# Side-chain swaps in a nanobody designed against an HNH endonuclease

The target is an HNH endonuclease from the Terrabacteria group.

Target sequence: MPMNRDLYPSNWKDIALAVKQGVKWRCEHCDRPCRRPKEDWAAFRDRLLNEEDYNWYAETADEVSDDSGLATLVERPQRFTLTVAHLDHDPSNCDRSNLKALCSGCHLAYDAEHHRKNATATRYRRREERGQLSFLAPP

Starting nanobody (VHH), numbered sequentially along the chain: QLQLVESGGGLVQAGGSMRLSCAASGFPLNTVMGWHRQAPGKQRELVAKIAIDVTYYDDSVKGRFTISRDNTKNTVYLQMNSLKVEDTAVYYCAAFGRRGGEKYEYWGQGTQVTVSS

Predicted structure:
Amino acid sequence: MPMNRDLYPSNWKDIALAVKQGVKWRCEHCDRPCRRPKEDWAAFRDRLLNEEDYNWYAETADEVSDDSGLATLVERPQRFTLTVAHLDHDPSNCDRSNLKALCSGCHLAYDAEHHRKNATATRYRRREERGQLSFLAPP
Amino acid sequence: QLQLVESGGGLVQAGGSMRLSCAASGFPLNTVMGWHRQAPGKQRELVAKIAIDVTYYDDSVKGRFTISRDNTKNTVYLQMNSLKVEDTAVYYCAAFGRRGGEKYEYWGQGTQVTVSS
Repeated sequence: MPMNRDLYPSNWKDIALAVKQGVKWRCEHCDRPCRRPKEDWAAFRDRLLNEEDYNWYAETADEVSDDSGLATLVERPQRFTLTVAHLDHDPSNCDRSNLKALCSGCHLAYDAEHHRKNATATRYRRREERGQLSFLAPP
Repeated sequence: QLQLVESGGGLVQAGGSMRLSCAASGFPLNTVMGWHRQAPGKQRELVAKIAIDVTYYDDSVKGRFTISRDNTKNTVYLQMNSLKVEDTAVYYCAAFGRRGGEKYEYWGQGTQVTVSS
């Protein structure tokens, strides 16, 4: 479930679908092909092979080592989920210029950078409100 | 250090068989491995590749060549049967993958295969 659906317009699913279709279900950051609606995992893997996307096919799984050092492969279908990010982080601003289709990994990285910058800006603002930056001696 | 080292090439009579090996230690199991070949005066061409559980073959070698991967030995093989003079080339092992969104590729030094009539 989305975190707060009240902040999204009622037609958000249609907006997001149009964006994803406009980029032909590829991540706008890393060009990763992503799963389409009603495309199950097996069908998606077959599509990668039919399109000769062997390097992307290889990313459908990861090597994972156990405690004894034995390497195995674990499938990663979430890597190929396309989402739509609001570039200004305001869910009500659905102008196309504010929307970017990102795979799960790129979207998470984008949000993590925003959270880091926002936390930093909040700390600076609170220090300024206490008068620590311009006329107090540093600690 | 990631490295690809081919072996197994040499001279073979038409209709014969040969197996190439590529030592590929240090490459993750999901690395795309392949064999390419380059005949004199021609461009290097894909022969076969293996990605996880799937293989691909150029039409000129289908039914005659088999790529396989032994992960316990970190080795990729190309079994070549029913060899023809036109299979004469330098054969290169290749590894392709992605790291942090960037593509990478590694190539071996090549091993000569010569098919005599």

All structures and outcomes here are computational predictions rather than measurements, and real binding may differ.

## 1. V32W + V54F

This candidate scores below the starting design, which remains the running best. Originally, binder Val32 in CDR1 grazes target Tyr54, Asn55 and Ala58, while binder Val54 in CDR2 rests against target Leu49 and Tyr57. The aromatic replacements may be too bulky, but the candidate cannot be placed reliably enough to tell.

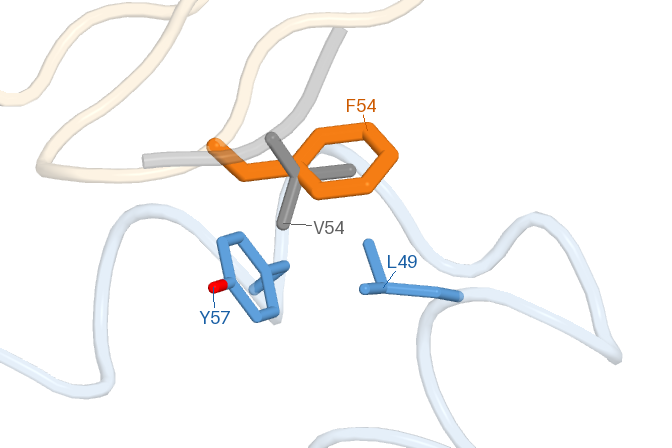
V54F beside target Leu49 and Tyr57, with the old side chain gray, the new one orange and target residues blue. The close-ups each come from a single predicted structure, whose polar contacts are dashed; the description keeps to bonds found in a majority of the models.

## 2. D53I + R98I

Together these swaps are expected to reduce affinity. Binder Asp53 in CDR2 forms a salt bridge with target Arg45 and a hydrogen bond to target Tyr57, and binder Arg98 in CDR3 lies against target Trp56 and Glu59. Isoleucine offers neither charge nor side-chain hydrogen bonding, a plausible cost, although the new binding geometry is uncertain.

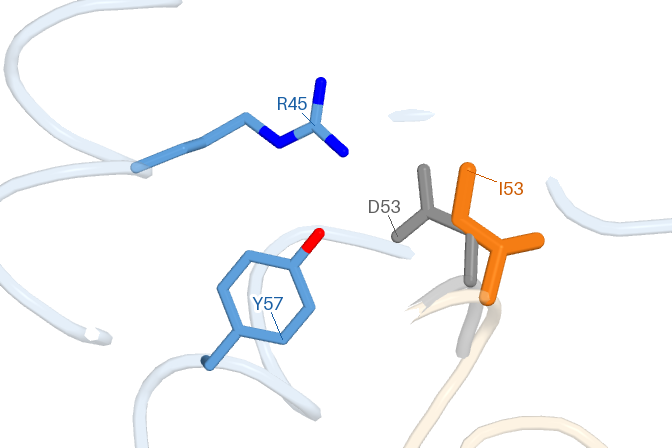
D53I, superposed on the earlier pose, near target Arg45 and Tyr57.

## 3. Y56K

Y56K scores above the starting design and becomes the running best. The binder's CDR2 tyrosine leans on target Tyr54, whereas the lysine makes a salt bridge with target Asp46, hydrogen-bonds to Asn50 and touches Leu49. Its long, positively charged side chain appears well matched to this acidic and polar stretch of helix. Nearby contacts rearrange: binder Val32 gains target Leu49 and Tyr57, while binder Asp53 and Val54 let go of Tyr57.

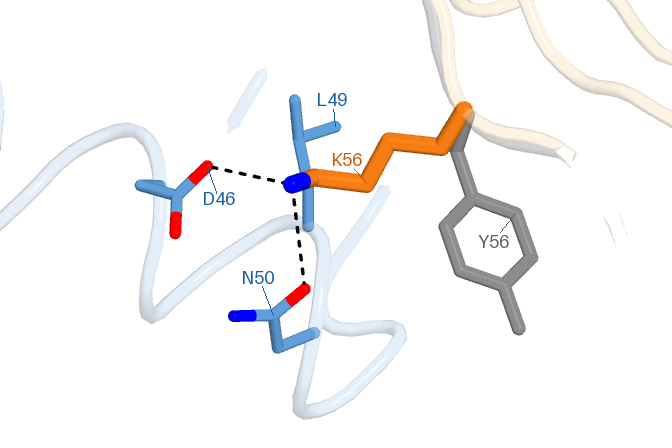
Y56K with target Asp46, Leu49 and Asn50, the old binder superposed on the new pose.

## 4. I52F + K56Y

Predicted affinity falls with this pair. Binder Phe52 meets the same target residues as the isoleucine, Tyr57 and Leu73. The restored Tyr56 finds no stable partner, and binder Asp53 loses its salt bridge to target Arg45. Given candidate 3, removing the lysine is the likelier cause.

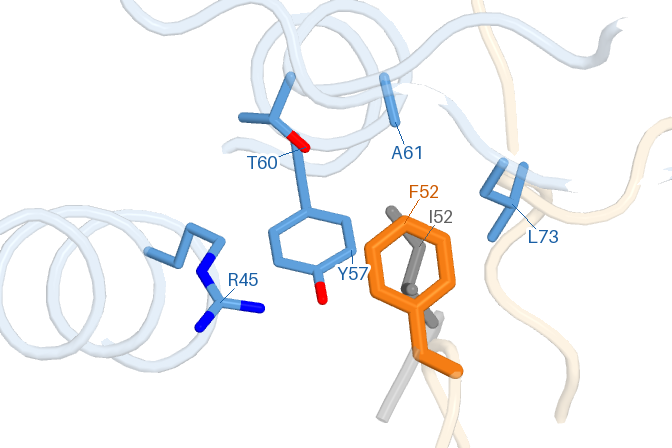
I52F among target Arg45, Tyr57, Thr60, Ala61 and Leu73.

## 5. V32A + A51W

The candidate scores far below the running best. Binder Val32 and Ala51 both sit against target Leu49 and Tyr57, with the valine also reaching target Tyr54. Shrinking one and greatly enlarging the other may spoil the fit to this hydrophobic patch, though no dependable pose is available to confirm it.

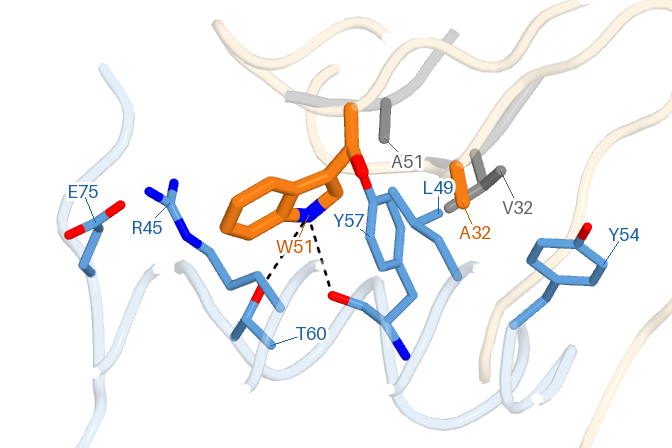
V32A + A51W with target Arg45, Leu49, Tyr54, Tyr57, Thr60 and Glu75.

## 6. V54S + K103P

These swaps are expected to enhance affinity, and both are carried forward. Binder Val54 presses on target Leu49, whereas serine only brushes Leu49 and Asp46. In CDR3, Pro103 keeps the lysine's contact with target Asn55. The binder backbone gains a hydrogen bond from Ile52 to target Tyr57 but loses those from Gly97 and Tyr104 to target Asn55. Proline may stiffen the loop; the contacts alone do not explain the gain.

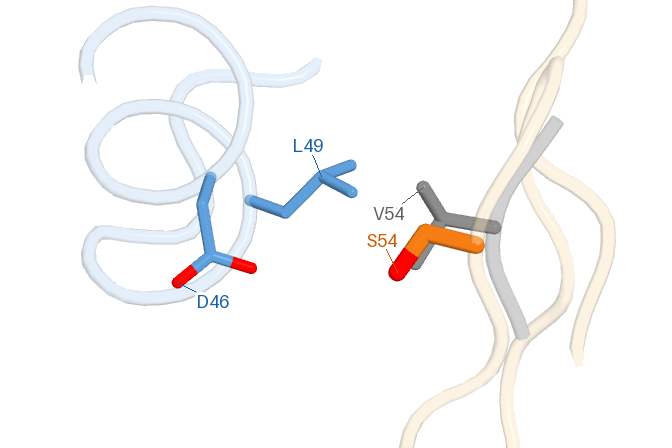
V54S next to target Asp46 and Leu49.

## 7. I52T + Y104L

This pair scores about level with the running best and is not adopted. Binder Thr52 hydrogen-bonds to target Tyr57 and retains the isoleucine's contact with Leu73. Binder Tyr104 only skims target Asn55, and its replacement has no lasting contact, so there is probably little to lose there.

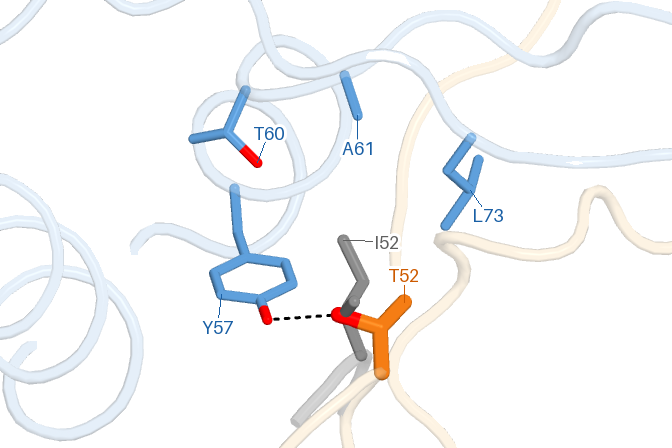
I52T facing target Tyr57, Thr60, Ala61 and Leu73.

## 8. V32L + F96I

A large drop in affinity is predicted. Binder Leu32 keeps the valine's contacts with target Leu49 and Tyr54 but loses Tyr57, while Ile96 in CDR3 still meets target Tyr54 as the phenylalanine does. Leucine's shape may suit the patch less well, although the two effects cannot be separated.

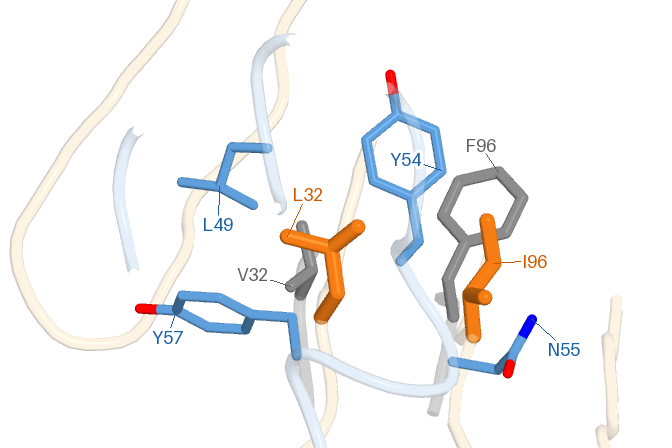
V32L + F96I against target Leu49, Tyr54, Asn55 and Tyr57.

## 9. N30W + G97N

This combination scores far below the running best. Binder Asn30 in CDR1 hydrogen-bonds to the backbone of target Ala58 and Ala61; tryptophan gives up those bonds and lies across target Ala58, Glu63 and Leu73. Binder Gly97 lightly touches target Tyr54, Asn55 and Ala58, whereas asparagine holds no contact. Binder Leu29, Lys49 and Arg98 also lose packing, suggesting that the added bulk unsettles the interface.

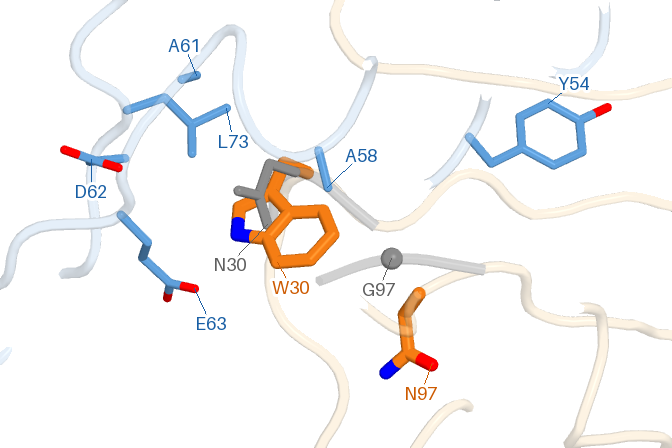
N30W + G97N with target Tyr54, Ala58, Ala61, Asp62, Glu63 and Leu73.

## 10. V32L + P103S

The swaps are expected to reduce affinity sharply. Binder Ser103 preserves the proline's contact with target Asn55, but binder Leu32 again loses target Tyr57, and binder Lys49 disengages from target Tyr54. The recurrence casts suspicion on V32L without isolating it.

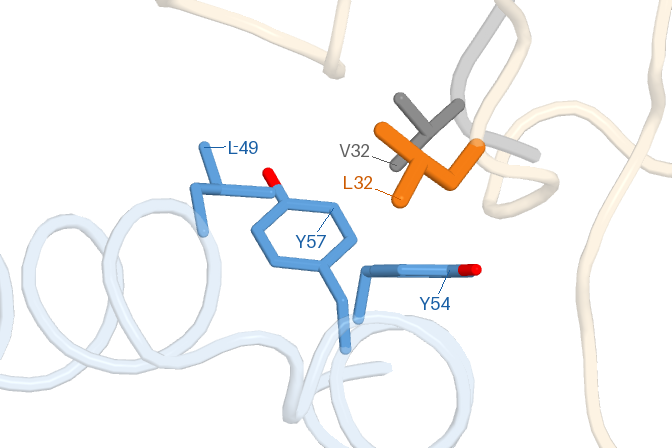
V32L amid target Leu49, Tyr54 and Tyr57.

## 11. G97D

G97D alone scores below the running best. Where the binder's glycine skirts target Tyr54, Asn55 and Ala58, aspartate merely grazes Asn55, and binder Arg98 loses its packing against target Glu59. The loop may depend on glycine's small size or backbone freedom.

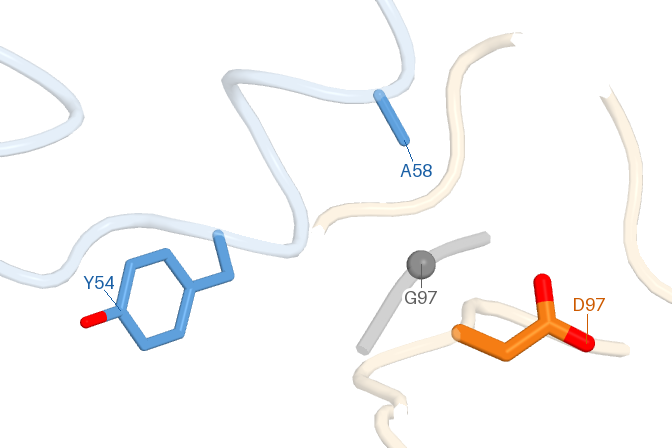
G97D near target Tyr54 and Ala58.

## 12. N30L + R98G

This candidate scores above the running best and replaces it. Binder Leu30 exchanges the asparagine's hydrogen bonds for nonpolar contact with target Ala58, Ala61 and Leu73. Binder Gly98 gives up the arginine's contact with target Trp56 and salt bridge to Glu59, only brushing Asn55 and Ala58. However, the backbone of binder Gly100 now hydrogen-bonds to that glutamate, and binder Asp53 regains its bond to target Tyr57. Better hydrophobic fit, a more pliable CDR3 or both could account for the gain.

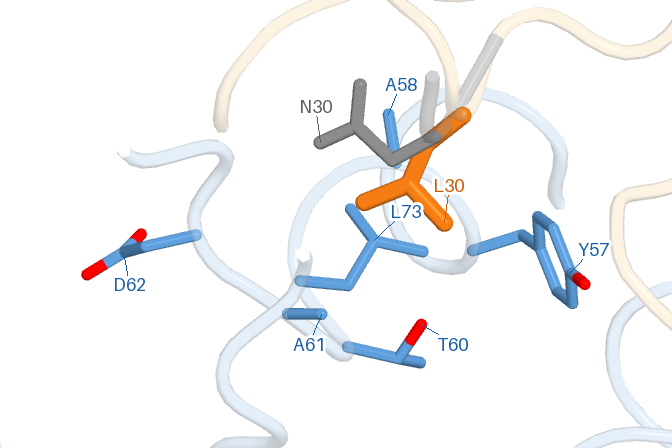
N30L with target Tyr57, Ala58, Thr60, Ala61, Asp62 and Leu73.

## 13. G97M + G98H

Modelled affinity drops steeply. Both binder glycines touch the target only lightly; after the swaps, His98 rests on target Asn55 and Met97 has no consistent partner. Binder Gly100 loses its bond to target Glu59 and binder Pro103 leaves Asn55, suggesting that the new side chains distort CDR3.

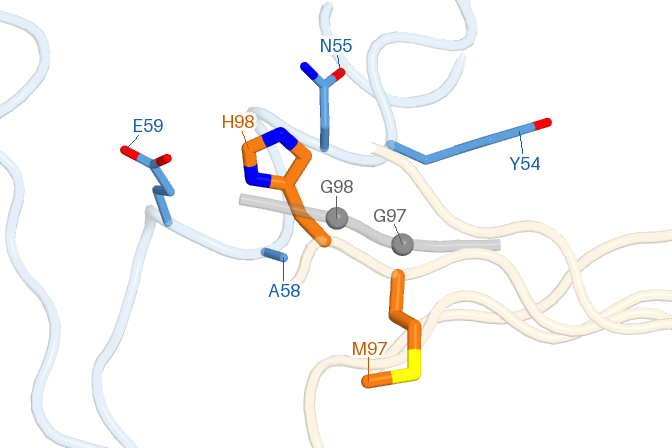
G97M + G98H beside target Tyr54, Asn55, Ala58 and Glu59.

## 14. F96L

F96L leaves expected affinity essentially unchanged, and the running best keeps Phe96. Either side chain sits against target Tyr54, so this contact seems not to need an aromatic ring on the binder.

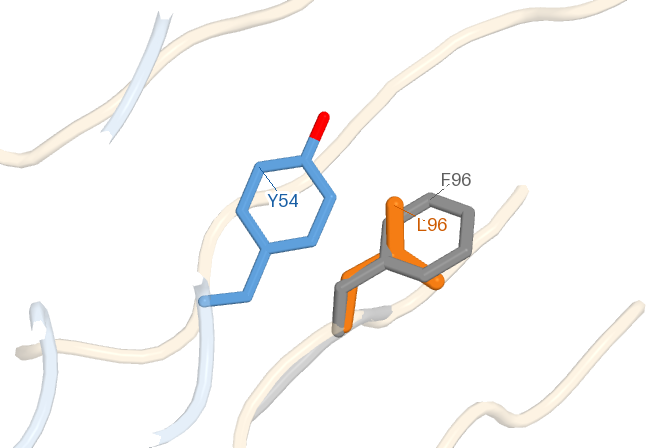
F96L against target Tyr54.

## 15. L30I + G97D

The pair scores far below the running best. Binder Ile30 keeps target Ala58 and Leu73 but trades Ala61 for Tyr57, and binder Asp97 lacks even the glycine's faint contacts. Hydrogen bonds from binder Asp53 and Gly100 disappear. G97D is unfavorable alone in candidate 11, and isoleucine's branching near the backbone may add to the penalty.

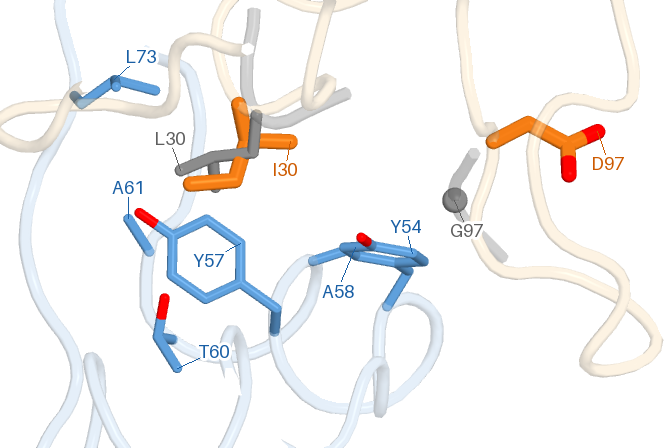
L30I + G97D with target Tyr54, Tyr57, Ala58, Thr60, Ala61 and Leu73.

## 16. F96Y + G97Q

These swaps are expected to reduce affinity. Binder Tyr96 stays on target Tyr54, and binder Gln97, like the glycine, hardly engages Tyr54 or Asn55. The pose shifts, however: CDR3 makes new contacts, including with target Asn55 and Trp56, while binder Lys56 and Gly100 lose their hydrogen bonds to target Asn50 and Glu59, respectively. The gains apparently fail to compensate.

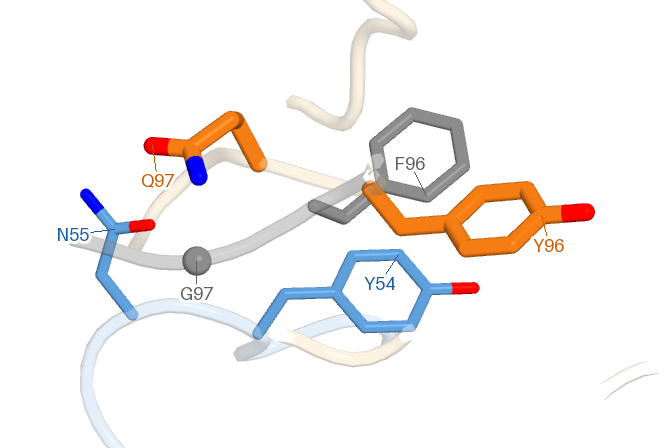
F96Y + G97Q near target Tyr54 and Asn55.

## 17. L29Y + L30F

With both CDR1 leucines made aromatic, the candidate scores far below the running best. Binder Tyr29 retains target Leu73 but loses the leucine's packing and backbone hydrogen bond with target Glu63. Binder Phe30 extends its predecessor's contacts to target Asp62 and Glu63. The larger rings may pull the loop backbone out of bonding position.

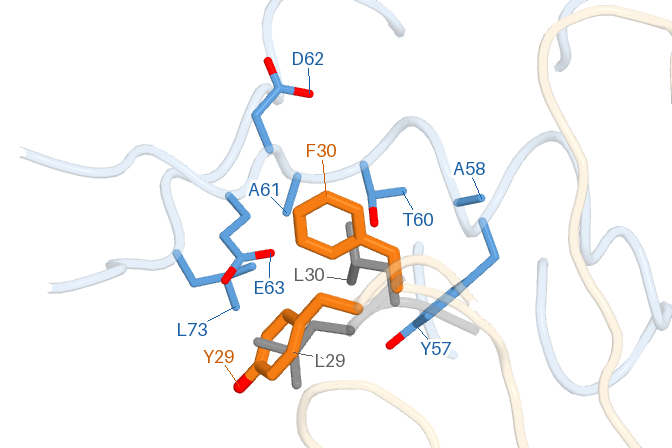
L29Y + L30F with target Tyr57, Ala58, Thr60, Ala61, Asp62, Glu63 and Leu73.

## 18. V32I + I52G

Lower affinity is predicted for this pair. Binder Ile32 adds target Leu49 to the valine's contacts with Tyr54 and Tyr57, but binder Gly52 gives up target Leu73 and only grazes Tyr57. Neighboring binder Asp53 loses its bonds to target Arg45 and Tyr57, perhaps because glycine loosens CDR2.

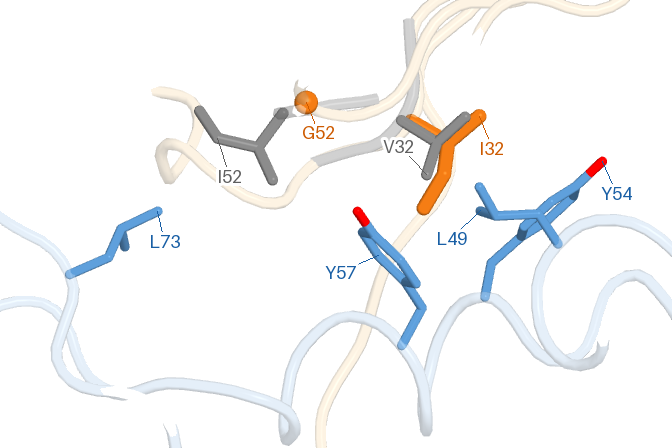
V32I + I52G among target Leu49, Tyr54, Tyr57 and Leu73.

## Final design and target preferences

The overall best is candidate 12, which carries N30L + V54S + Y56K + R98G + K103P. It scores far above the starting design, and its interface is predicted with confidence.

Final sequence: QLQLVESGGGLVQAGGSMRLSCAASGFPLLTVMGWHRQAPGKQRELVAKIAIDSTKYDDSVKGRFTISRDNTKNTVYLQMNSLKVEDTAVYYCAAFGGRGGEPYEYWGQGTQVTVSS

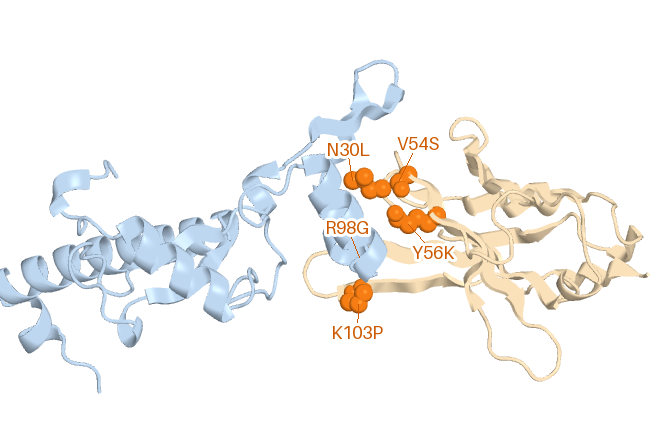
The final complex, with the target pale blue, the binder pale orange and side chains that differ from the start as orange spheres.

The predictions favor a closely fitted hydrophobic center bordered by complementary charges. Binder Val32, Ala51 and Phe96 cover target Leu49, Tyr54 and Tyr57, while binder Leu29, Leu30 and Ile52 cover target Ala58, Ala61 and Leu73. Binder Asp53 pairs with target Arg45, binder Lys49 hydrogen-bonds to target Tyr54, and binder Lys56 engages target Asp46 and Asn50. Lys56 is the only improvement traced to a single swap. Leucine at binder position 96 and threonine at 52 appear tolerated.

Loop shape also seems to matter. The favored binder has glycines at 97 and 98 and proline at 103, with backbone hydrogen bonds from Gly100 to target Asn55 and Glu59, and from Leu29 to target Glu63.

The predictions disfavor every tested replacement of binder Gly97. On the evidence of paired swaps only, they also argue against replacing Val32, removing the charge at 53 or the side chain at 52, and placing large aromatics at 29, 30 or 51.